Q: The target is a ribonuclease/ribotoxin from Sordariales, possibly a single domain of the protein: MKSYSIIVSLMAALAVGAPLEATNSNATVSNSNGTDTKIVPQAFTRFRCRNSEGAITFDKNRVFANVQNFPDRETPGLSGYPHEFSNFQGFAWDFNQWQCGNYEPLLEMPVFPDGHLYKWNVNRNAAGGESPGPARAIYTATGVIQFCGLIAHTSGNQGYFDKCEEI

The starting minibinder is: QLPLSLLGAAIRKLPPSAQPFMRRLVRQKEARGGSTPAERGRSPARERRLIANVLDDYLDSKPDDPDRDEIRAEIERLRQ

Here is the predicted structure of the unmutated complex.
Amino acid sequence: MKSYSIIVSLMAALAVGAPLEATNSNATVSNSNGTDTKIVPQAFTRFRCRNSEGAITFDKNRVFANVQNFPDRETPGLSGYPHEFSNFQGFAWDFNQWQCGNYEPLLEMPVFPDGHLYKWNVNRNAAGGESPGPARAIYTATGVIQFCGLIAHTSGNQGYFDKCEEI
Amino acid sequence: QLPLSLLGAAIRKLPPSAQPFMRRLVRQKEARGGSTPAERGRSPARERRLIANVLDDYLDSKPDDPDRDEIRAEIERLRQ
């Protein structure tokens, strides 16, 4: 009898004729090398950031991939990014919580829904520069680059950051 | 109150929650060279960069601030 024996049992519960689509039978490939047709509801797959211009949605995997391409540095390039993020608003991070709560510095880098790398080493006010937009990935670079959370500038008179929601 | 520096005027534009944090950083930057080992080990360059980063994020949130050129100049000075 293999460890795989259960499948399954979980299977009994599910009846997924309908994936969640939320979902669907997405437990799809959740690292599922052969163990799991189990029906686990798909985790939230996006971020939603609200700012003065409305809501912006990010695909999580695209954000994660983008963060892995960030420069391995703690000082700014010509754009002024990346740079240390002081977290004076006191955000609690939902990703890599121990590292993001214990390592310094936290860093911020602009991110965009299409996942392109911000032109961090071009003066953002010069020809060829790129506006940083409202959203930032917060991460640590100590040892290995680790994502902490997504924040964005908000509407309203505070005008500073809110943490983006997982949706 | 004492006459305010350009930096002090910029700090007053921040959300109220940021102002005590920023004033503490300014005080720490000015106290570089203090008598305790921890105070002597802190780099005033880091305090200046943190102040600049908060102001830079402020300008991104308020790009039409009427003092944006002065605040940007202060950011550049702090990052030197």

A: Every structure and outcome here is computed from models of the interface, so none is a measurement.

Q: What does P20->E do in the binder's second helix?

A: It is predicted to stabilize the complex and becomes the baseline. P20 has no lasting target contact, while E20 just grazes target Y160, and the pose shifts. Removing proline may help the helix settle, but so slight a contact explains little.

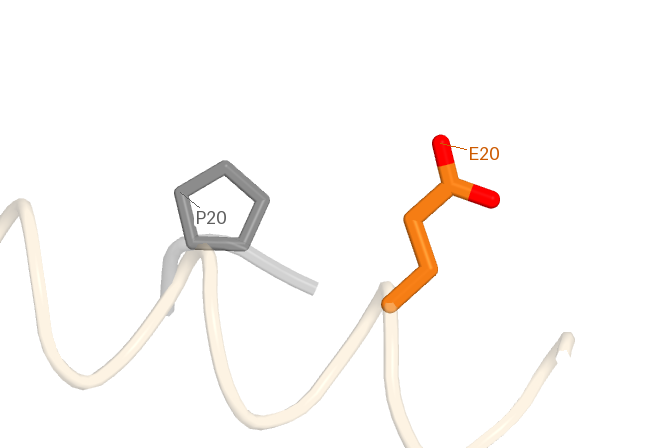
P20->E with the old binder overlaid on the new pose, old side chain gray and new orange; target residues, blue in close-ups, are too distant to appear. In every panel, a dashed line is a polar contact in that particular model; the text goes by what most predictions agree on, which may be fewer bonds.

Q: And R46->E, in the fourth helix?

A: It scores far below the baseline and is dropped. R46 forms salt bridges with target E84 and E104, whereas E46 holds no contact. Binder R42 picks up E84, apparently without compensating. This acidic patch probably needs a positive partner at 46.

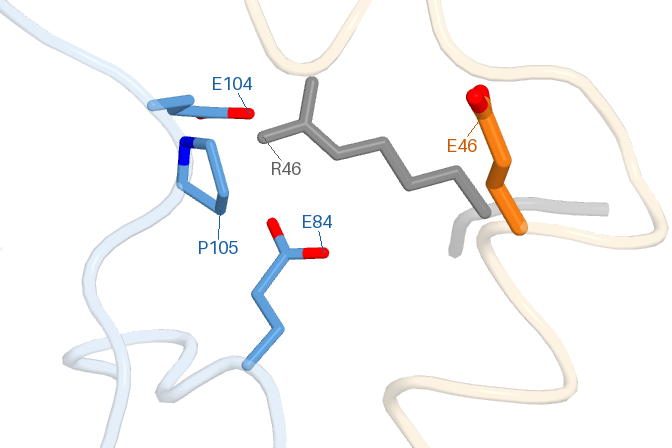
R46->E beside target E84, E104 and P105.

Q: How about Q1->N at the N-terminus, with R24->I and R32->K in the second helix?

A: The variant ranks lower, so the baseline stays. Position 1 remains off the interface, and I24 rests on target Y160 as R24 does. R32 hydrogen-bonds to the backbone of target F88 and Q89, but the shorter K32 only brushes Q89 and G90. That loss is a plausible cause, though it is not isolated.

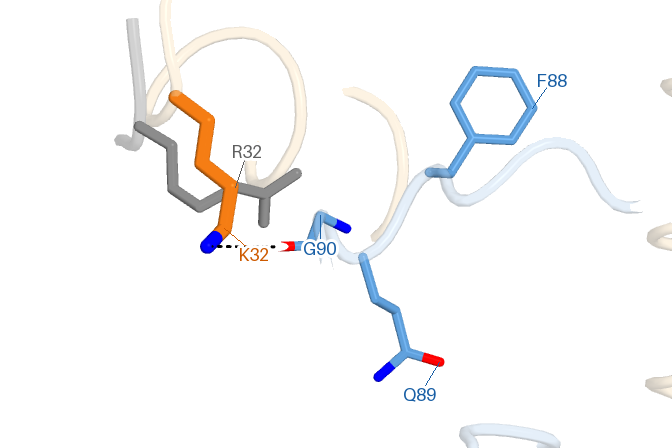
R32->K near target F88, Q89 and G90.

Q: What happens with D57->S in the fourth helix?

A: This mutation is predicted to destabilize the complex and is not kept. Serine still touches target F161, but loses aspartate's hydrogen bond to Y81 and the backbone hydrogen bond to H153. Those bonds seem to outweigh the repulsion D57 may feel from nearby target E108.

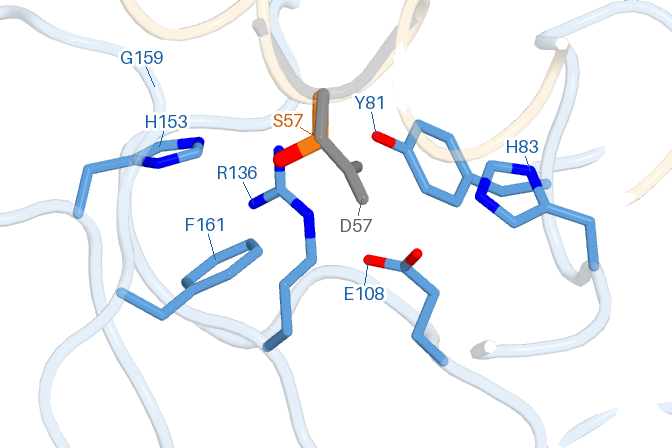
D57->S among target residues including Y81, E108, H153 and F161.

Q: What about K29->F in the second helix?

A: It scores below the baseline and is discarded. Either side chain lies against target F88, so the aromatic ring finds no new partner. Elsewhere, binder R32 loses its hydrogen bond to the Q89 backbone while binder R40 gains a salt bridge with E104, leaving the cause unclear.

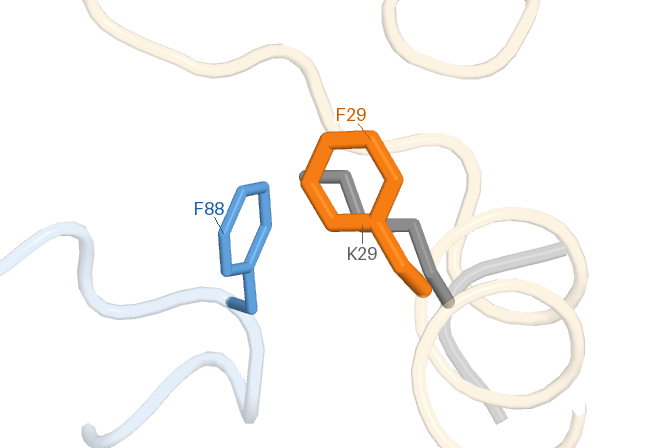
K29->F next to target F88.

Q: How do M22->T, S61->A and R68->A fare, in the second, fourth and fifth helices?

A: Together they rank lower, and none is carried forward. Positions 22 and 68 lie off the interface. A61 stays against target H153 and adds Q158, but lacks serine's hydrogen bond to the G159 backbone. The cost could come from that bond or from changes within the binder.

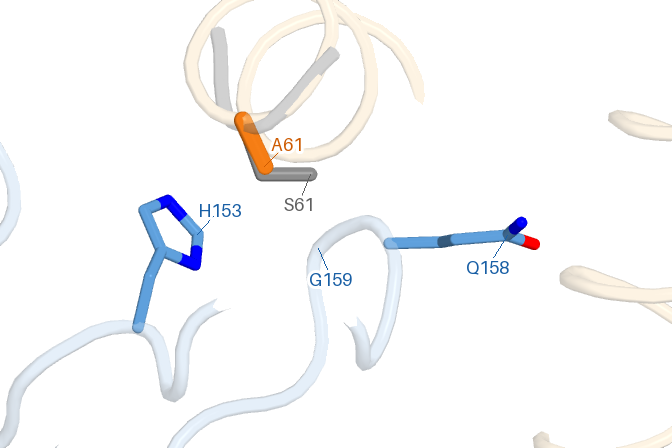
S61->A beside target H153, Q158 and G159.

Q: What of R46->N, D56->Q and D60->I, all in the fourth helix?

A: The variant falls far below the baseline, which stands. Its pose is too uncertain to read contacts from. In the baseline, R46 pairs with target E84 and E104, D56 with R124, and D60 with R124 and R136. Neutralizing them all probably removes too much charge matching, but the blame cannot be divided.

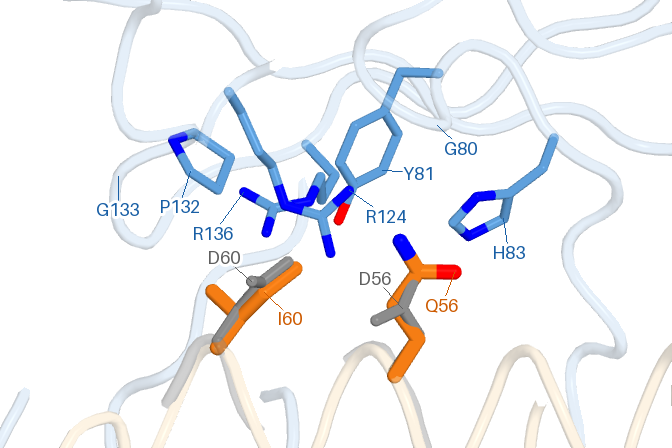
D60->I and D56->Q overlaid on the earlier pose, near target Y81, R124, P132 and R136.

Q: What does R24->K do alone?

A: It ranks about level, so the baseline keeps arginine. Lysine lies on target Y160 just as arginine does, suggesting that this contact needs no guanidinium group.

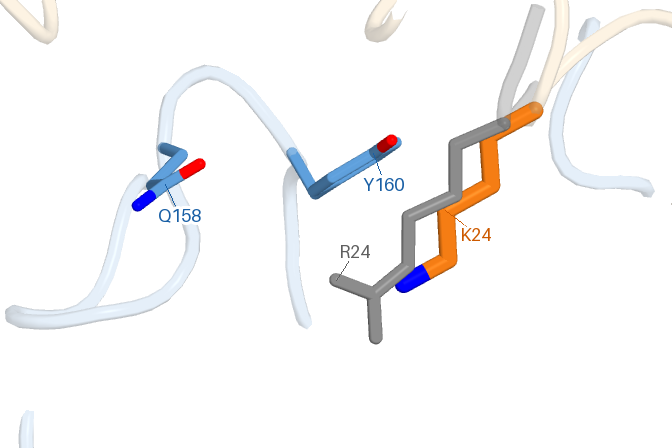
R24->K near target Q158 and Y160.

Q: And D60->V alone?

A: The predicted stability is essentially unchanged, and D60 stays. Valine retains contact with target P132 but gives up the hydrogen bond to Y81 and the salt bridges with R124 and R136. Perhaps those interactions only just repay the cost of drawing aspartate out of water.

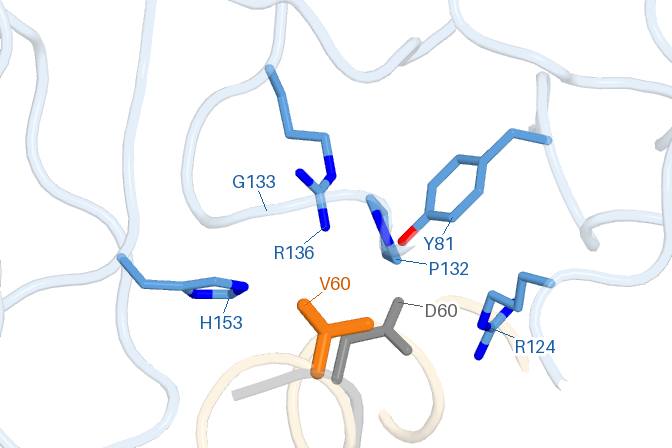
D60->V among target residues including Y81, R124, P132 and R136.

Q: How does A9->E, in the first helix, fare with R24->G and S61->A?

A: This variant ranks higher, and all three mutations enter the baseline. E9 is off the interface, G24 only skims target Y160, and A61 keeps H153 without the bond to G159. Binder Q28 now hydrogen-bonds to target Q89, and binder R32 meets G90. Less bulk at 24 may let the second helix reseat, but no single mutation can be credited, and S61->A also appears in a lower-ranking variant.

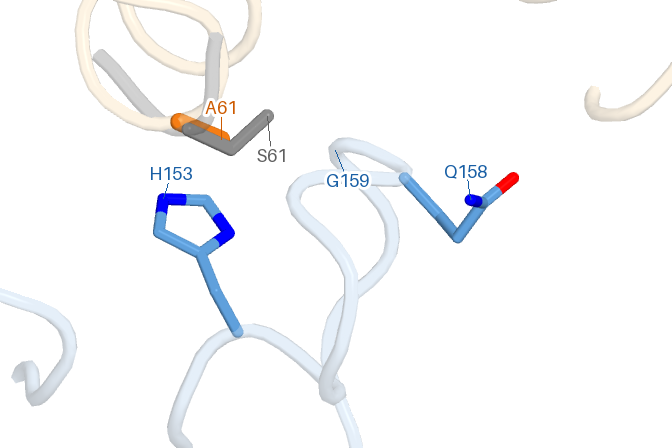
S61->A with target H153, Q158 and G159.

Q: What about L25->I in the second helix?

A: It is predicted to stabilize the complex and joins the baseline. Leucine contacts target Q89 and Y160; isoleucine keeps these and adds F88, while binder F21 gains Q158. Branching closer to the backbone seems to fit this largely aromatic surface better.

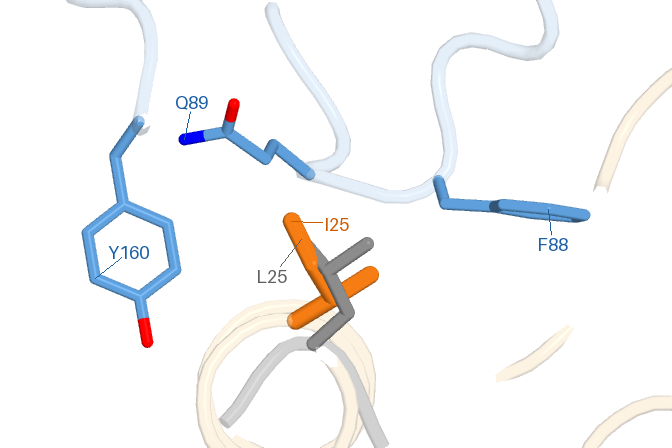
L25->I against target F88, Q89 and Y160.

Q: What follows from A38->P in the third helix, R42->K in the next loop, and A61->S?

A: The variant ranks far lower and is set aside. P38 loses alanine's faint touch on target E104. K42 merely grazes E104, lacking arginine's salt bridge there and its hydrogen bond to the S86 backbone. S61 regains the G159 bond, but binder I25 and Q28 leave Q89. Proline may distort the helix, though the effects are not separated.

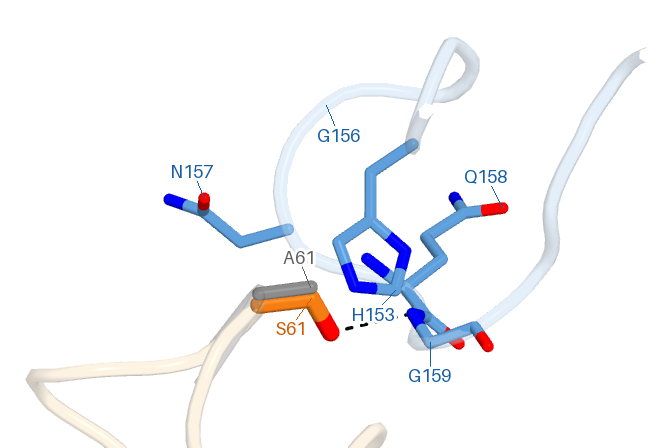
A61->S near target residues including H153, Q158 and G159.

Q: What does D57->M do?

A: It is predicted to destabilize the complex greatly, so D57 remains. Methionine sits against target H153 and F161, but the hydrogen bonds to Y81, H83 and H153 disappear. As with serine, removing the charge near E108 apparently cannot make up for losing the carboxylate's bonds.

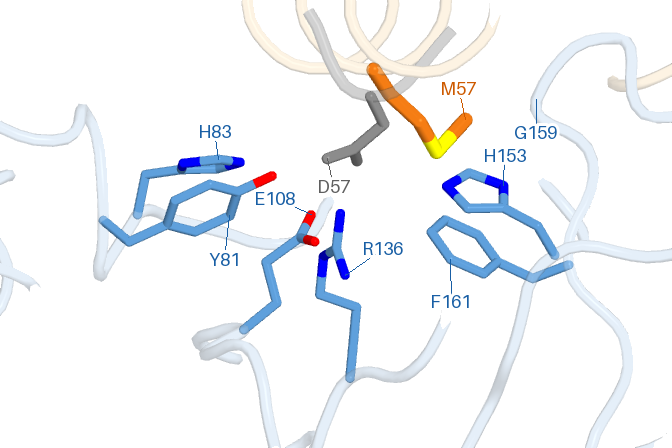
D57->M among target residues including Y81, H83, H153 and F161.

Q: How about G24->E and Q28->E in the second helix, with K62->A in the loop after the fourth?

A: They score below the baseline and are not adopted. E24 and E28 both lean on target Y160, and Q28's hydrogen bond to Q89 is gone. A62 touches Q158 in place of lysine's hydrogen bond to the N157 backbone. Binder I25 also leaves Q89, so several losses could contribute.

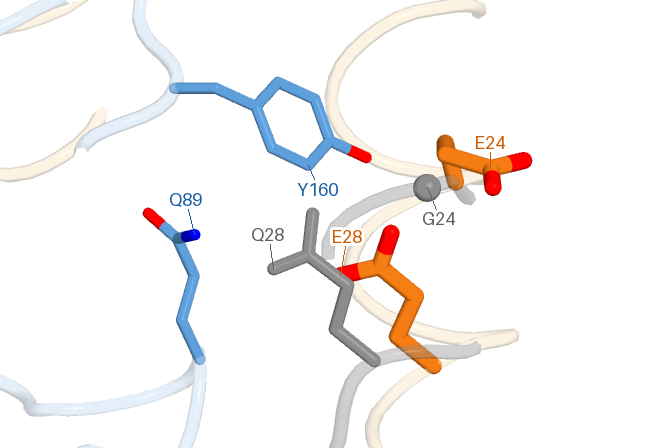
Q28->E and G24->E near target Q89 and Y160.

Q: And A38->M and E39->D in the third helix, with R42->V?

A: The ranking hardly moves, and the baseline is retained. M38 reaches target F88, D39 loses glutamate's light touch on S86 and N87, and V42 gives up arginine's bonds to S86 and E104. New contacts on F88, including one from binder L2, may offset the losses, or R42 may simply be dispensable.

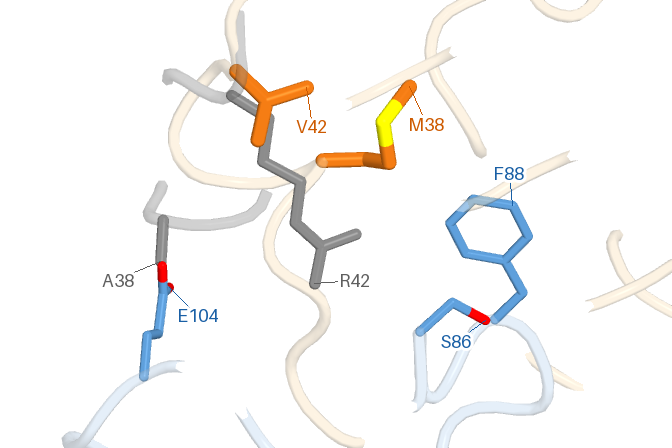
R42->V and A38->M near target S86, F88 and E104.

Q: Which design ranks highest overall?

A: The one carrying A9->E, P20->E, R24->G, L25->I and S61->A. It ranks far above the start, with a confidently predicted interface: QLPLSLLGEAIRKLPPSAQEFMRGIVRQKEARGGSTPAERGRSPARERRLIANVLDDYLDAKPDDPDRDEIRAEIERLRQ

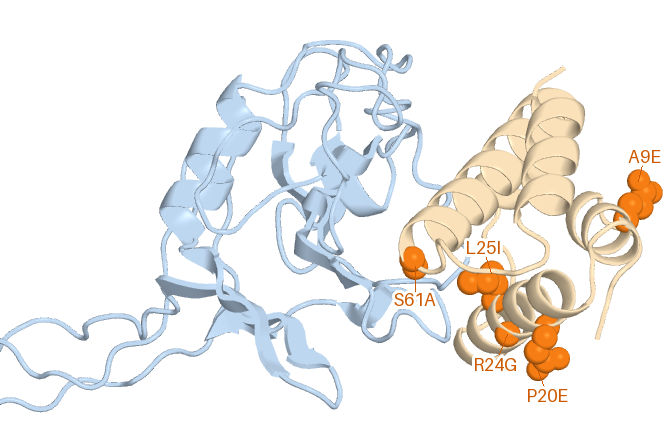
The final complex, target pale blue and binder pale orange, with side chains that differ from the start as orange spheres.

Q: What does this target want from a binder?

A: The predictions favor a fourth helix with arginine at 46 for the target's acidic E84 and E104, and aspartate at 57 for Y81 and H83. Around target F88 and Y160 they favor hydrophobic side chains: isoleucine at 25, supported by F21, I51 and V54, which are never varied. Binder Q28, R32 and K62 reach target loops and D56 pairs with R124, although their individual worth is unresolved. Position 60 tolerates valine, and the best design has small residues at 24 and 61.

The predictions disfavor reversing the charge at 46, serine or methionine at 57, phenylalanine at 29, and neutralizing 46, 56 and 60 together. Proline within a helix also looks risky.